# Reshaping a minibinder against a Fusarium G domain

A lysine at the end of a glycine-rich loop is the signature residue of this site, part of the motif that G domains typically use to hold nucleotide phosphates. The target is a G domain-containing protein from Fusarium, possibly just one domain of it, and the binder is a helical minibinder of 94 residues.

Target: MAPTSNINIAVIGVTGAGKTTFVSKAANRTDLEIGHGIDSCTQDIKSVTFTLDGKQVTLIDTPGFDDTFKSDGDILQLVANYLSATYKQGTLLNGLILLQPIHGTRVQGNEMKRTRLFKRILGEGAYSRVIIATTMWSMLRNDSHGNQQTQERKERDDVWGDMKARGAQIVRHDDNKKSALSIIRMVFDFPNPKPLQIQTELAHTNGRVALTSAGKQLDEDLGELVACLRREIESLRLDRETAQAEIQDMQERLRDIEAQKSSFGEAIMGQCIIL

Starting binder: GFVENMLAFFRAEERTPEQFIDAAKALMKNIKKLRKNPYATPDQKQFLKNLYKRVKRLKRKVKRRGKLTADDVDAFGTYFLQWRDINLQVRLNQ

Co-folded model of the target and the binder:
Amino acid sequence: MAPTSNINIAVIGVTGAGKTTFVSKAANRTDLEIGHGIDSCTQDIKSVTFTLDGKQVTLIDTPGFDDTFKSDGDILQLVANYLSATYKQGTLLNGLILLQPIHGTRVQGNEMKRTRLFKRILGEGAYSRVIIATTMWSMLRNDSHGNQQTQERKERDDVWGDMKARGAQIVRHDDNKKSALSIIRMVFDFPNPKPLQIQTELAHTNGRVALTSAGKQLDEDLGELVACLRREIESLRLDRETAQAEIQDMQERLRDIEAQKSSFGEAIMGQCIIL
Amino acid sequence: GFVENMLAFFRAEERTPEQFIDAAKALMKNIKKLRKNPYATPDQKQFLKNLYKRVKRLKRKVKRRGKLTADDVDAFGTYFLQWRDINLQVRLNQ
């Protein structure tokens, strides 16, 4: 009797990208095995397990990336907590499905920012295990718009172009069971899973997300403002006779931005405490 | 119903500011209804509170300007999809 390999797939996307629909359509009610996160920090993460083509498939419904009320730091912290806990348990992800709605007319700035963070979470070595599934075709009057939006993202290295060049696959998802299962079956052909870049980094940094490539990327955006203000303050001090009020104003701004960065670092470096 | 009317709005060849304002009012009403659902978690209720404010602000912006842009429709579509996702999550909580 040989153990059956479990195929572990993370489903990732912003709130509204169709993640809950994807997961619920892929699994029959009668086949559902509902799991929860590994510890108190991940209790909000749900998984479902079912059999497909003789394989045991687990879909991990990660918290959505939002652009309406949660900061990118909050989202990164949630993802990092989950991935750190699963890595400590020896669970590796066979594939990752990124759900991307294409109902809009252009690539948005927040979409670009989240895509950069996603790439830092994965590392280039994992791109061959990524499926980018375009969603929300049902909101479009016709397919030509969705095809155009998909093509634009494929062609841009700062969006999906570099991922596609390194093996990521881009497919259409029609928000139905057949489409969801077809996408899941693509994972069956992926090579044996290896840790994601962020998982390896979290293991080597004792869970400190700020020291990961993804944490550093996010910190760089905030740090650009901090560094700019620090350089301006230093320049004013080197003039030796600069008005103290100007320095005080800039120090107040610096403190505000540093507090934002510190709050991100504390939230990211928070640990689950087992009682 | 509500979902069918919203899809019709997004699939329309042309959309007027008045049609948008009516659709926005309908979404706001359904967000408030969902926020009162006993199976909505505190986090889901907070999300819906913020979503309501964003839809209301967009509605007021379009009404004041008297014009509906592609960016407005894109944002509104995102808000509708967010409501739909939370609505499904709440139903699955039961």
């Amino acid at each position: 009797m040989a153990p059956t390999s479990n195929i572990n797939i993370a489903v990732i996307g912003v709130t509204g990208a169709g993640k809950t629909t994807f997961v619920s359509k892929a699994a029959n009610r009668t086949d559902l095995e509902i799991g929860h996160g590994i510890d108190s920090c991940t209790q909000d993460i749900k998984s479902v397990t079912f059999t497909l083509d003789g394989k045991q498939v687990t879909l991990i419904d990660t918290p959505g990336f939002d652009d309406t009320f949660k900061s990118d730091g909050d989202i990164l912290q949630l993802v990092a907590n989950y991935l750190s806990a699963t890595y400590k348990q020896g669970t590796l992800l066979n594939g990752l499905i990124l759900l991307q709605p294409i109902h809009g007319t252009r690539v948005q700035g927040n979409e670009m920012k989240r895509t950069r963070l996603f790439k830092r979470i994965l590392g280039e070595g994992a791109y061959s295990r990524v499926i980018i599934a375009t969603t929300m075709w049902s909101m479009l009057r016709n397919d030509s718009h969705g095809n155009q939006q998909t093509q634009e993202r494929k062609e841009r290295d700062d969006v999906w172009g570099d991922m596609k060049a390194r093996g990521a696959q881009i497919v259409r998802h029609d928000d139905n069971k057949k489409s969801a299962l077809s996408i899941i079956r693509m994972v069956f052909d992926f090579p044996n899973p290896k840790p994601l870049q962020i998982q390896t980094e979290l293991a080597h940094t004792n869970g400190r997300v700020a020291l990961t490539s993804a944490g550093k990327q996010l910190d760089e955006d905030l740090g650009e403002l901090v560094a700019c203000l620090r350089r301006e303050i230093e320049s004013l001090r080197l003039d030796r006779e600069t008005a103290q009020a100007e320095i005080q104003d800039m120090q107040e701004r610096l403190r505000d931005i540093e507090a934002q960065k510190s709050s991100f670092g504390e939230a990211i470096m928070g640990q689950c405490i087992i009682l | 119903g509500f979902v069918e009317n919203m899809l019709a709005f997004f699939r329309a060849e042309e959309r007027t500011p008045e049609q948008f304002i009516d659709a926005a009012k309908a979404l706001m009403k359904n967000i408030k209804k969902l926020r009162k659902n006993p199976y909505a978690t505190p986090d889901q209720k907070q999300f819906l509170k913020n979503l309501y404010k964003r839809v209301k602000r967009l509605k007021r912006k379009v009404k004041r300007r008297g014009k509906l842009t592609a960016d407005d429709v894109d944002a509104f579509g995102t808000y509708f999809l967010q409501w739909r996702d939370i609505n499904l999550q709440v139903r699955l909580n039961q």

Nothing here is measured in a lab: structures are predicted, and each effect is judged from the computed interface.

At the start, binder helix 4 runs past the target's glycine-rich loop (Val14 to Gly18) and its His103 to Arg106 loop. Helix 3 meets target Thr68 and Phe69, while helix 1 and the following loop meet target Ser138 to Arg141. Every edit is to the binder, and each mutant is built on and compared with the current lead, initially the starting design.

## 1. Positions 50, 54 and 88

With asparagine 50 to histidine, arginine 54 to serine and leucine 88 to glutamate, the mutant ranks higher and becomes the current lead. On helix 3, His50 keeps the packing on target Phe69, while Ser54 gives up target Thr68. On helix 4, Glu88 touches target Thr20 but no longer Thr21. Binder Asp74 also gains a backbone hydrogen bond to target His103. Glutamate may suit the polar threonine surface better than leucine, but no single edit can take the credit.

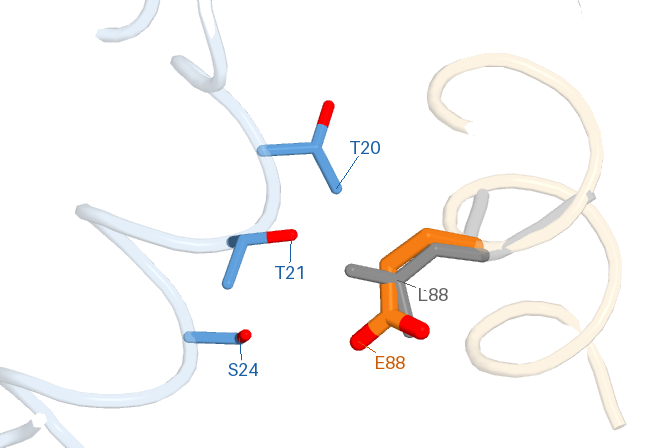
Leucine 88 to glutamate near target Thr20, Thr21 and Ser24, with the old side chain gray, the new one orange and the target blue. Here and below, any dashes link polar atoms that lie close in one sampled model; the discussion ignores those that don't recur across predictions.

## 2. Positions 11, 13 and 74

Arginine 11 to serine, glutamate 13 to tryptophan and aspartate 74 to asparagine make predicted binding much weaker, with no reliable placement of the binder. In the current lead, Arg11 hydrogen-bonds to the target's Ser138 backbone, Glu13 lies against target Arg141, and Asp74 hydrogen-bonds to both backbone and side chain of target Thr105. Lost reach at 11 or lost charge at 13 or 74 could each be responsible.

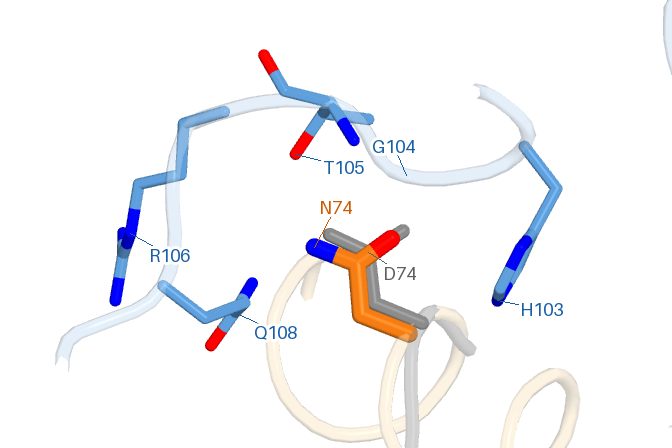
Aspartate 74 to asparagine, overlaid on the earlier pose beside target His103 to Arg106.

## 3. Positions 3, 50 and 93

Valine 3 to threonine, histidine 50 to asparagine and asparagine 93 to glutamine leave the ranking about level, so the current lead stays. Positions 3 and 93 make no lasting contact either way. Asn50 leaves target Phe69 and only grazes Thr68, which suggests the histidine's packing contributes little.

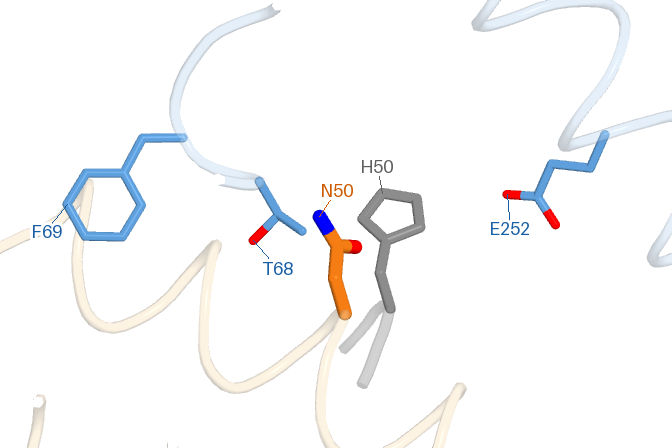
Histidine 50 to asparagine, with target Thr68, Phe69 and Glu252.

## 4. Position 84

Arginine 84 to threonine, on its own, is strongly disfavored by the calculation, and the complex becomes uncertain. The contacts don't explain this, since Arg84 has no steady partner on the target. A β-branched residue may unsettle helix 4, or the arginine may support the binder's own fold.

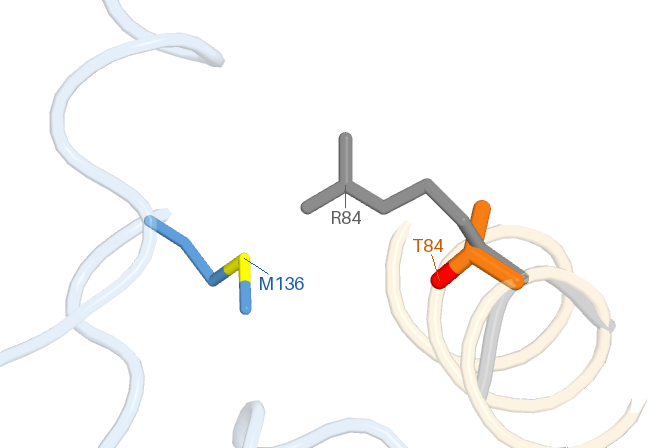
Arginine 84 to threonine, overlaid on the earlier pose near target Met136.

## 5. Position 47

The mutant with phenylalanine 47 to leucine ranks lower. On helix 3, the aromatic ring spans target Thr15 and Phe69, whereas leucine reaches only Phe69. Helix 4 loosens too: Phe80 loses target Met139, Ile86 loses target Thr15, and Asp85 loses its hydrogen bond to the target's Gly16 backbone. A new salt bridge from binder Arg57 to target Asp249 does not compensate. The ring probably helps seat both helices.

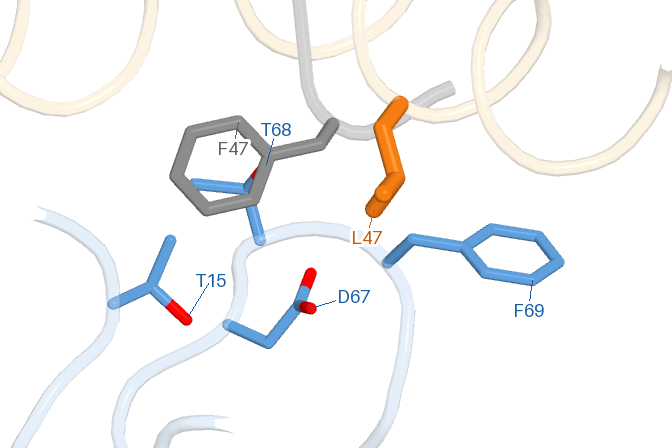
Phenylalanine 47 to leucine, with target Thr15 and Asp67 to Phe69.

## 6. Positions 13, 53 and 60

After glutamate 13 to phenylalanine, lysine 53 to glutamate and arginine 60 to phenylalanine, the modelled interaction gets far weaker and has no trustworthy geometry. Lys53 forms a salt bridge with target Glu252 in the current lead, so reversing its charge plausibly brings repulsion. The mutant also removes the acid beside target Arg141, while Arg60 only brushes target Ala245 to begin with.

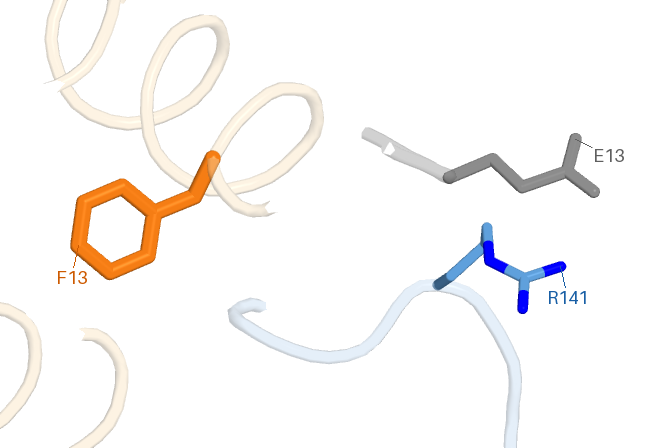
Glutamate 13 to phenylalanine, overlaid on the earlier pose beside target Arg141.

## 7. Positions 74, 84 and 92

Combining aspartate 74 to alanine, arginine 84 to serine and leucine 92 to isoleucine ranks far lower, without a credible pose. Alanine cannot make Asp74's side-chain hydrogen bonds to target Thr105, and isoleucine reshapes a residue that rests on target Ser24. Replacing Arg84 was damaging by itself in mutant 4, however, so that edit might suffice here.

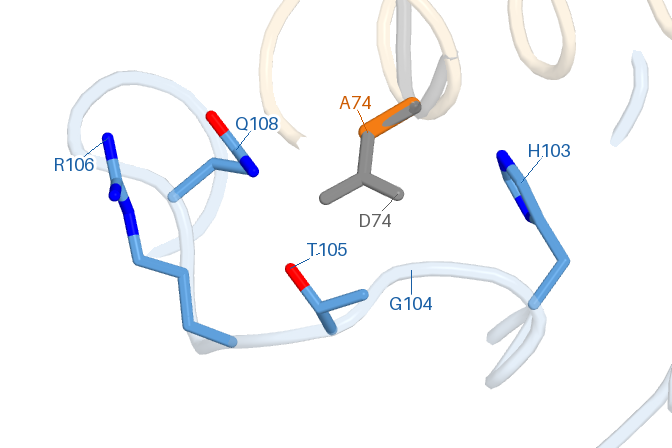
Aspartate 74 to alanine, overlaid on the earlier pose by target Gly104 and Thr105.

## 8. Position 85

Predicted binding is weaker with aspartate 85 to glutamine. From helix 4, Asp85 hydrogen-bonds to the target's Gly16 backbone and to Thr20. Glutamine keeps Gly16 and adds the Gly18 backbone, but loses Thr20. Binder Asp43 gains packing on target Phe69, while Ile86 loses target Thr15. A loop that points its backbone NH groups at phosphate likely prefers a negative charge to a neutral amide.

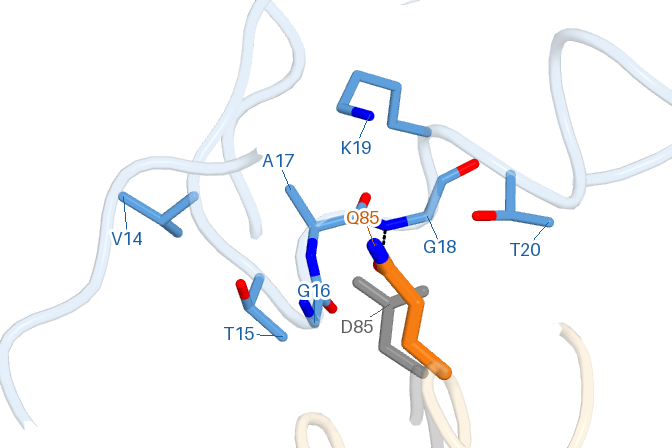
Aspartate 85 to glutamine, against target Val14 to Thr20.

## 9. Positions 11, 47 and 74

The calculation heavily disfavors arginine 11 to lysine, phenylalanine 47 to leucine and aspartate 74 to alanine together. Lys11 lies on target Met139 and Leu140 and lacks the hydrogen bond to Ser138. Ala74 touches only target Gly104, and Leu47 brings the same contact changes as in mutant 5. The drop exceeds that of Leu47 alone, suggesting that the lost hydrogen bonds at 11, 74 or both matter.

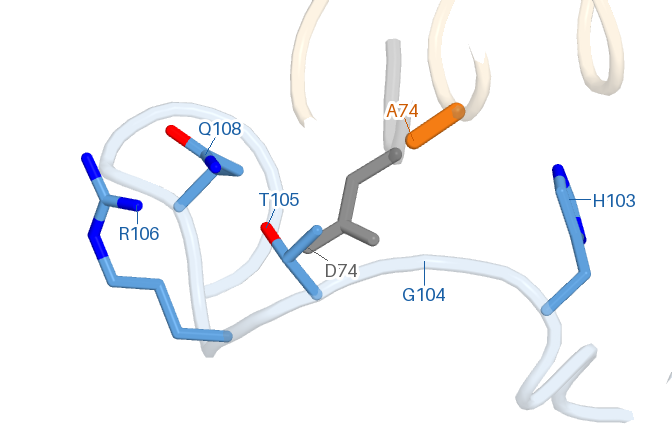
Aspartate 74 to alanine, with target His103 to Arg106 and Gln108.

## 10. Position 85

With aspartate 85 to leucine, the modelled interaction gets much weaker and the binder finds no dependable position. Leucine is close to aspartate in shape, but its side chain accepts no hydrogen bonds. It would cover the polar groups of target Gly16 and Thr20 without satisfying them, which may be why it fares worse than glutamine.

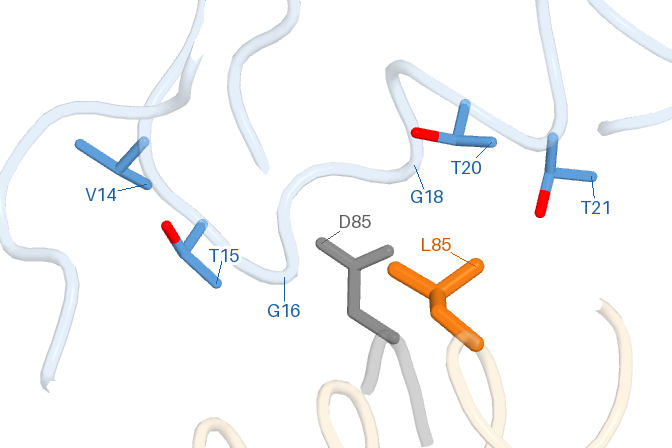
Aspartate 85 to leucine, with target Val14 to Gly16, Gly18, Thr20 and Thr21.

## 11. Position 54

Serine 54 to arginine is favored by the calculation, and this mutant becomes the current lead. Serine makes no steady contact, but the restored arginine packs on target Thr68 and forms a salt bridge with Asp67. Length and charge apparently outweigh the loss of binder Asp74's backbone bond to target His103. In hindsight, mutant 1 probably gained despite its serine.

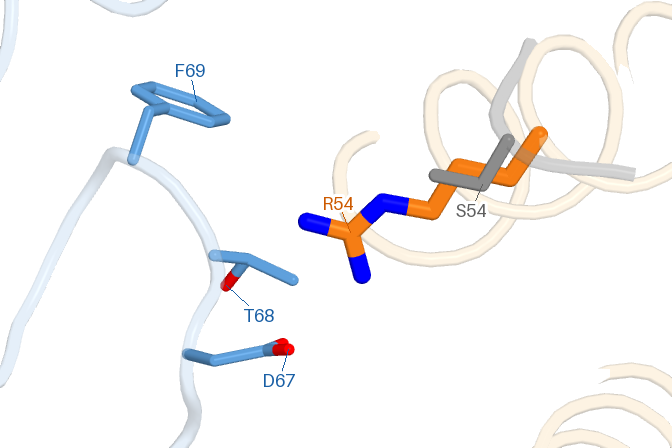
Serine 54 to arginine, with target Asp67, Thr68 and Phe69.

## 12. Positions 13, 46 and 80

Glutamate 13 to aspartate, glutamine 46 to lysine and phenylalanine 80 to arginine rank much lower, and the docking becomes unreliable. In the current lead these residues pack on target Arg141, Phe69 and Met139, respectively. The first edit shortens an acid and the others put positive charge against hydrophobic side chains, so any could contribute.

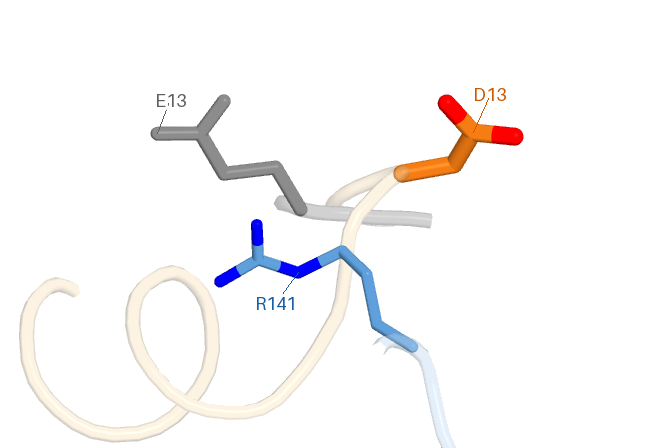
Glutamate 13 to aspartate, overlaid on the earlier pose near target Arg141.

## 13. Positions 82, 84 and 88

For glutamine 82 to glutamate, arginine 84 to glutamine and glutamate 88 to leucine, predicted binding is far weaker, with no convincing complex. Gln82 packs on target Thr15 and Glu88 on Thr20, while Arg84 just skims target Met136 and Ser138. The starting design holds a pose with Leu88, so suspicion falls more on losing Arg84 or adding an acid at 82.

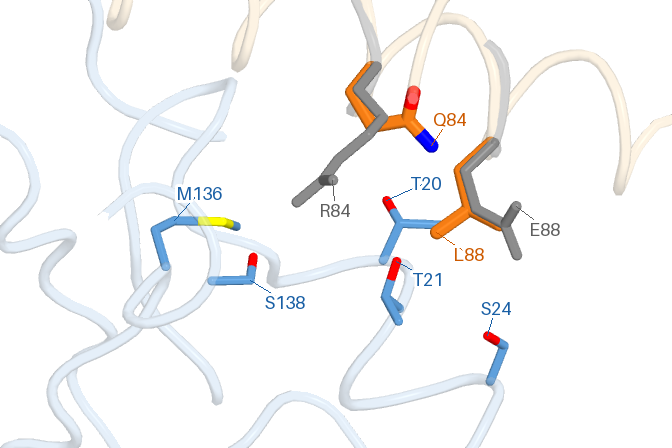
Glutamate 88 to leucine and arginine 84 to glutamine, overlaid on the earlier pose with target Thr20, Thr21, Met136 and Ser138.

## 14. Positions 23, 85 and 93

Alanine 23 to phenylalanine, aspartate 85 to glutamate and asparagine 93 to glutamine make the modelled interaction stronger, and all three pass into the current lead. Where aspartate reaches the target backbone only at Gly16, Glu85 hydrogen-bonds to the backbone of Gly16, Ala17, Gly18, Lys19 and Thr20, and to the Thr20 side chain. The extra methylene seems to put the carboxylate where a phosphate would sit. Positions 23 and 93 stay clear of the target, making Glu85 the likeliest cause, though it is not tested alone.

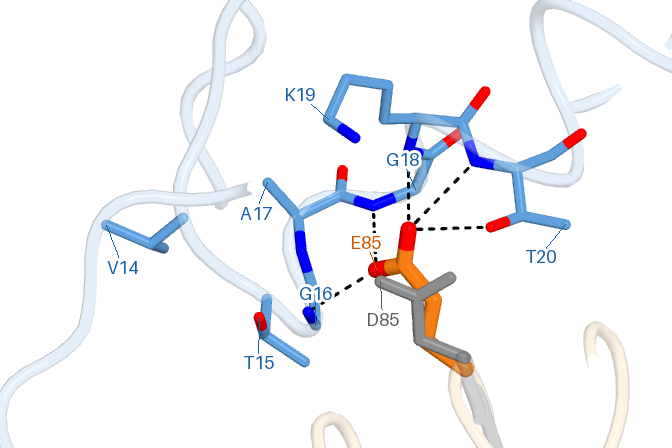
Aspartate 85 to glutamate, against target Val14 to Thr20.

## 15. Positions 60, 77 and 85

The mutant carrying arginine 60 to glutamine, glycine 77 to aspartate and glutamate 85 to phenylalanine ranks far lower and has no well-defined pose. A phenyl ring cannot replace Glu85's hydrogen bonds to the glycine-rich loop. Gly77 lies close to target His103 and Met139, where aspartate may be crowded, and Arg60 has no regular partner on the target.

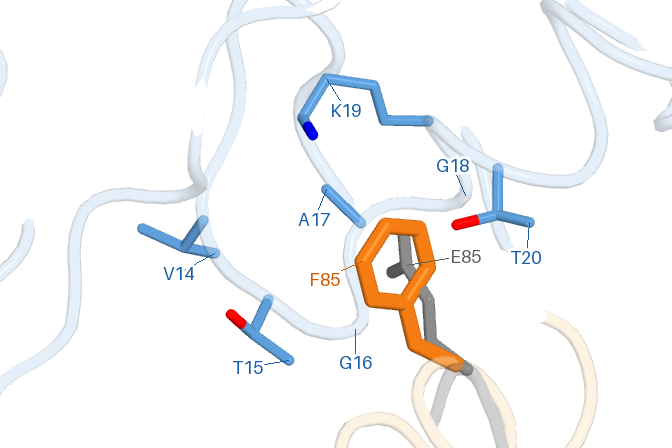
Glutamate 85 to phenylalanine, overlaid on the earlier pose at target Val14 to Thr20.

## 16. Positions 11, 46 and 47

Arginine 11 to asparagine, glutamine 46 to arginine and phenylalanine 47 to tyrosine give weaker predicted binding. Asn11 keeps the bond to the target's Ser138 backbone and adds one to that of Arg141. Tyr47 retains target Thr15 and Phe69 and also meets Asp67. However, Arg46 hardly reaches Phe69 and binder His50 loses it, so poorer packing around that ring may be the cost.

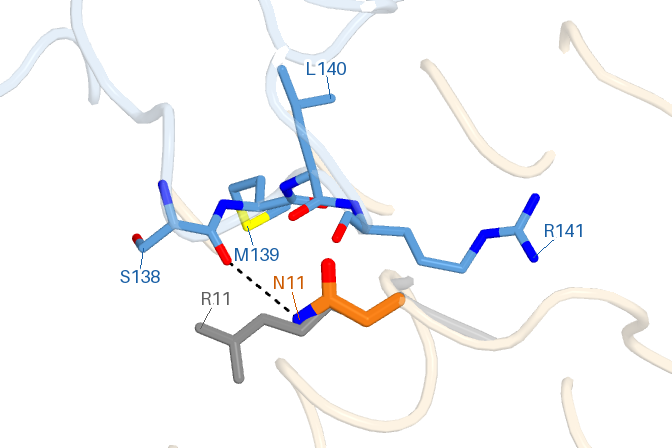
Arginine 11 to asparagine, with target Ser138 to Arg141.

## 17. Positions 10, 85 and 92

Phenylalanine 10 to tyrosine, glutamate 85 to lysine and leucine 92 to isoleucine are sharply disfavored by the calculation, leaving the binder's placement unresolved. Lysine would offer a positive hydrogen-bond donor to a loop already lined with donors, making it the main suspect. Tyr10 also adds a hydroxyl near target Met139, whereas Leu92 has only glancing contact with target Thr20 and Ser24.

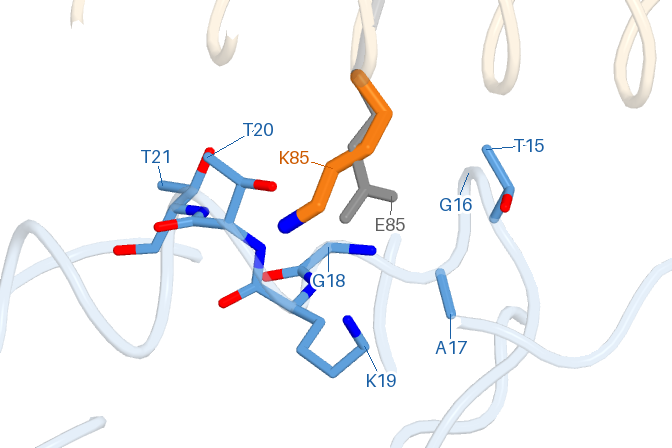
Glutamate 85 to lysine, overlaid on the earlier pose at target Thr15 to Thr21.

## What this target wants

The best design is mutant 14, which ranks far higher than the start and has a confidently predicted interface. It differs from the start by Phe23, His50, Glu85, Glu88 and Gln93.

Final binder: GFVENMLAFFRAEERTPEQFIDFAKALMKNIKKLRKNPYATPDQKQFLKHLYKRVKRLKRKVKRRGKLTADDVDAFGTYFLQWREINEQVRLQQ

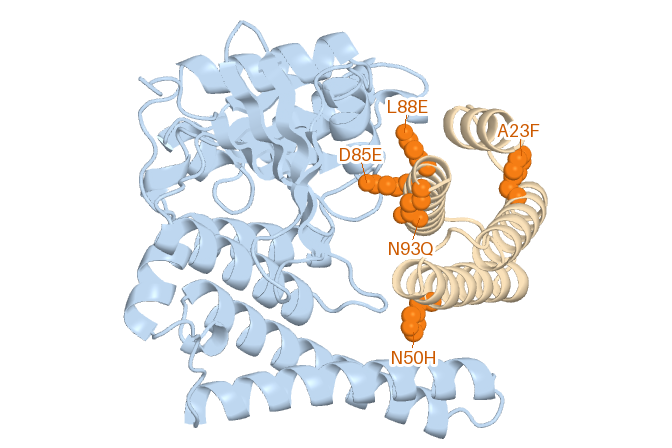
The final complex, with the target pale blue, the binder pale orange and side chains that differ from the start as orange spheres.

Above all, the predictions favor an acid at binder position 85, apparently best as glutamate, reaching the target backbone from Gly16 to Thr20. Single edits also support phenylalanine at 47, between target Thr15 and Phe69, and arginine at 54, against target Asp67. Arginine at 84 is worth keeping although it scarcely meets the target.

With less direct evidence, they favor Asp74 at target Thr105, Glu88 at target Thr20, a hydrogen-bonding side chain at 11 for the target's Ser138 backbone, and hydrophobic Phe10, Phe80 and Leu81 around target Met139. The final model also pairs binder Arg57, Arg64 and Asp71 with target Asp249, Glu246 and Arg106, respectively, though none of these is tested.

The calculations argue against neutral residues at 85, especially hydrophobic ones, and probably against positive ones. They also disfavor leucine at 47, a short side chain at 54 and threonine at 84. Positions 3, 50 and 93 appear more forgiving.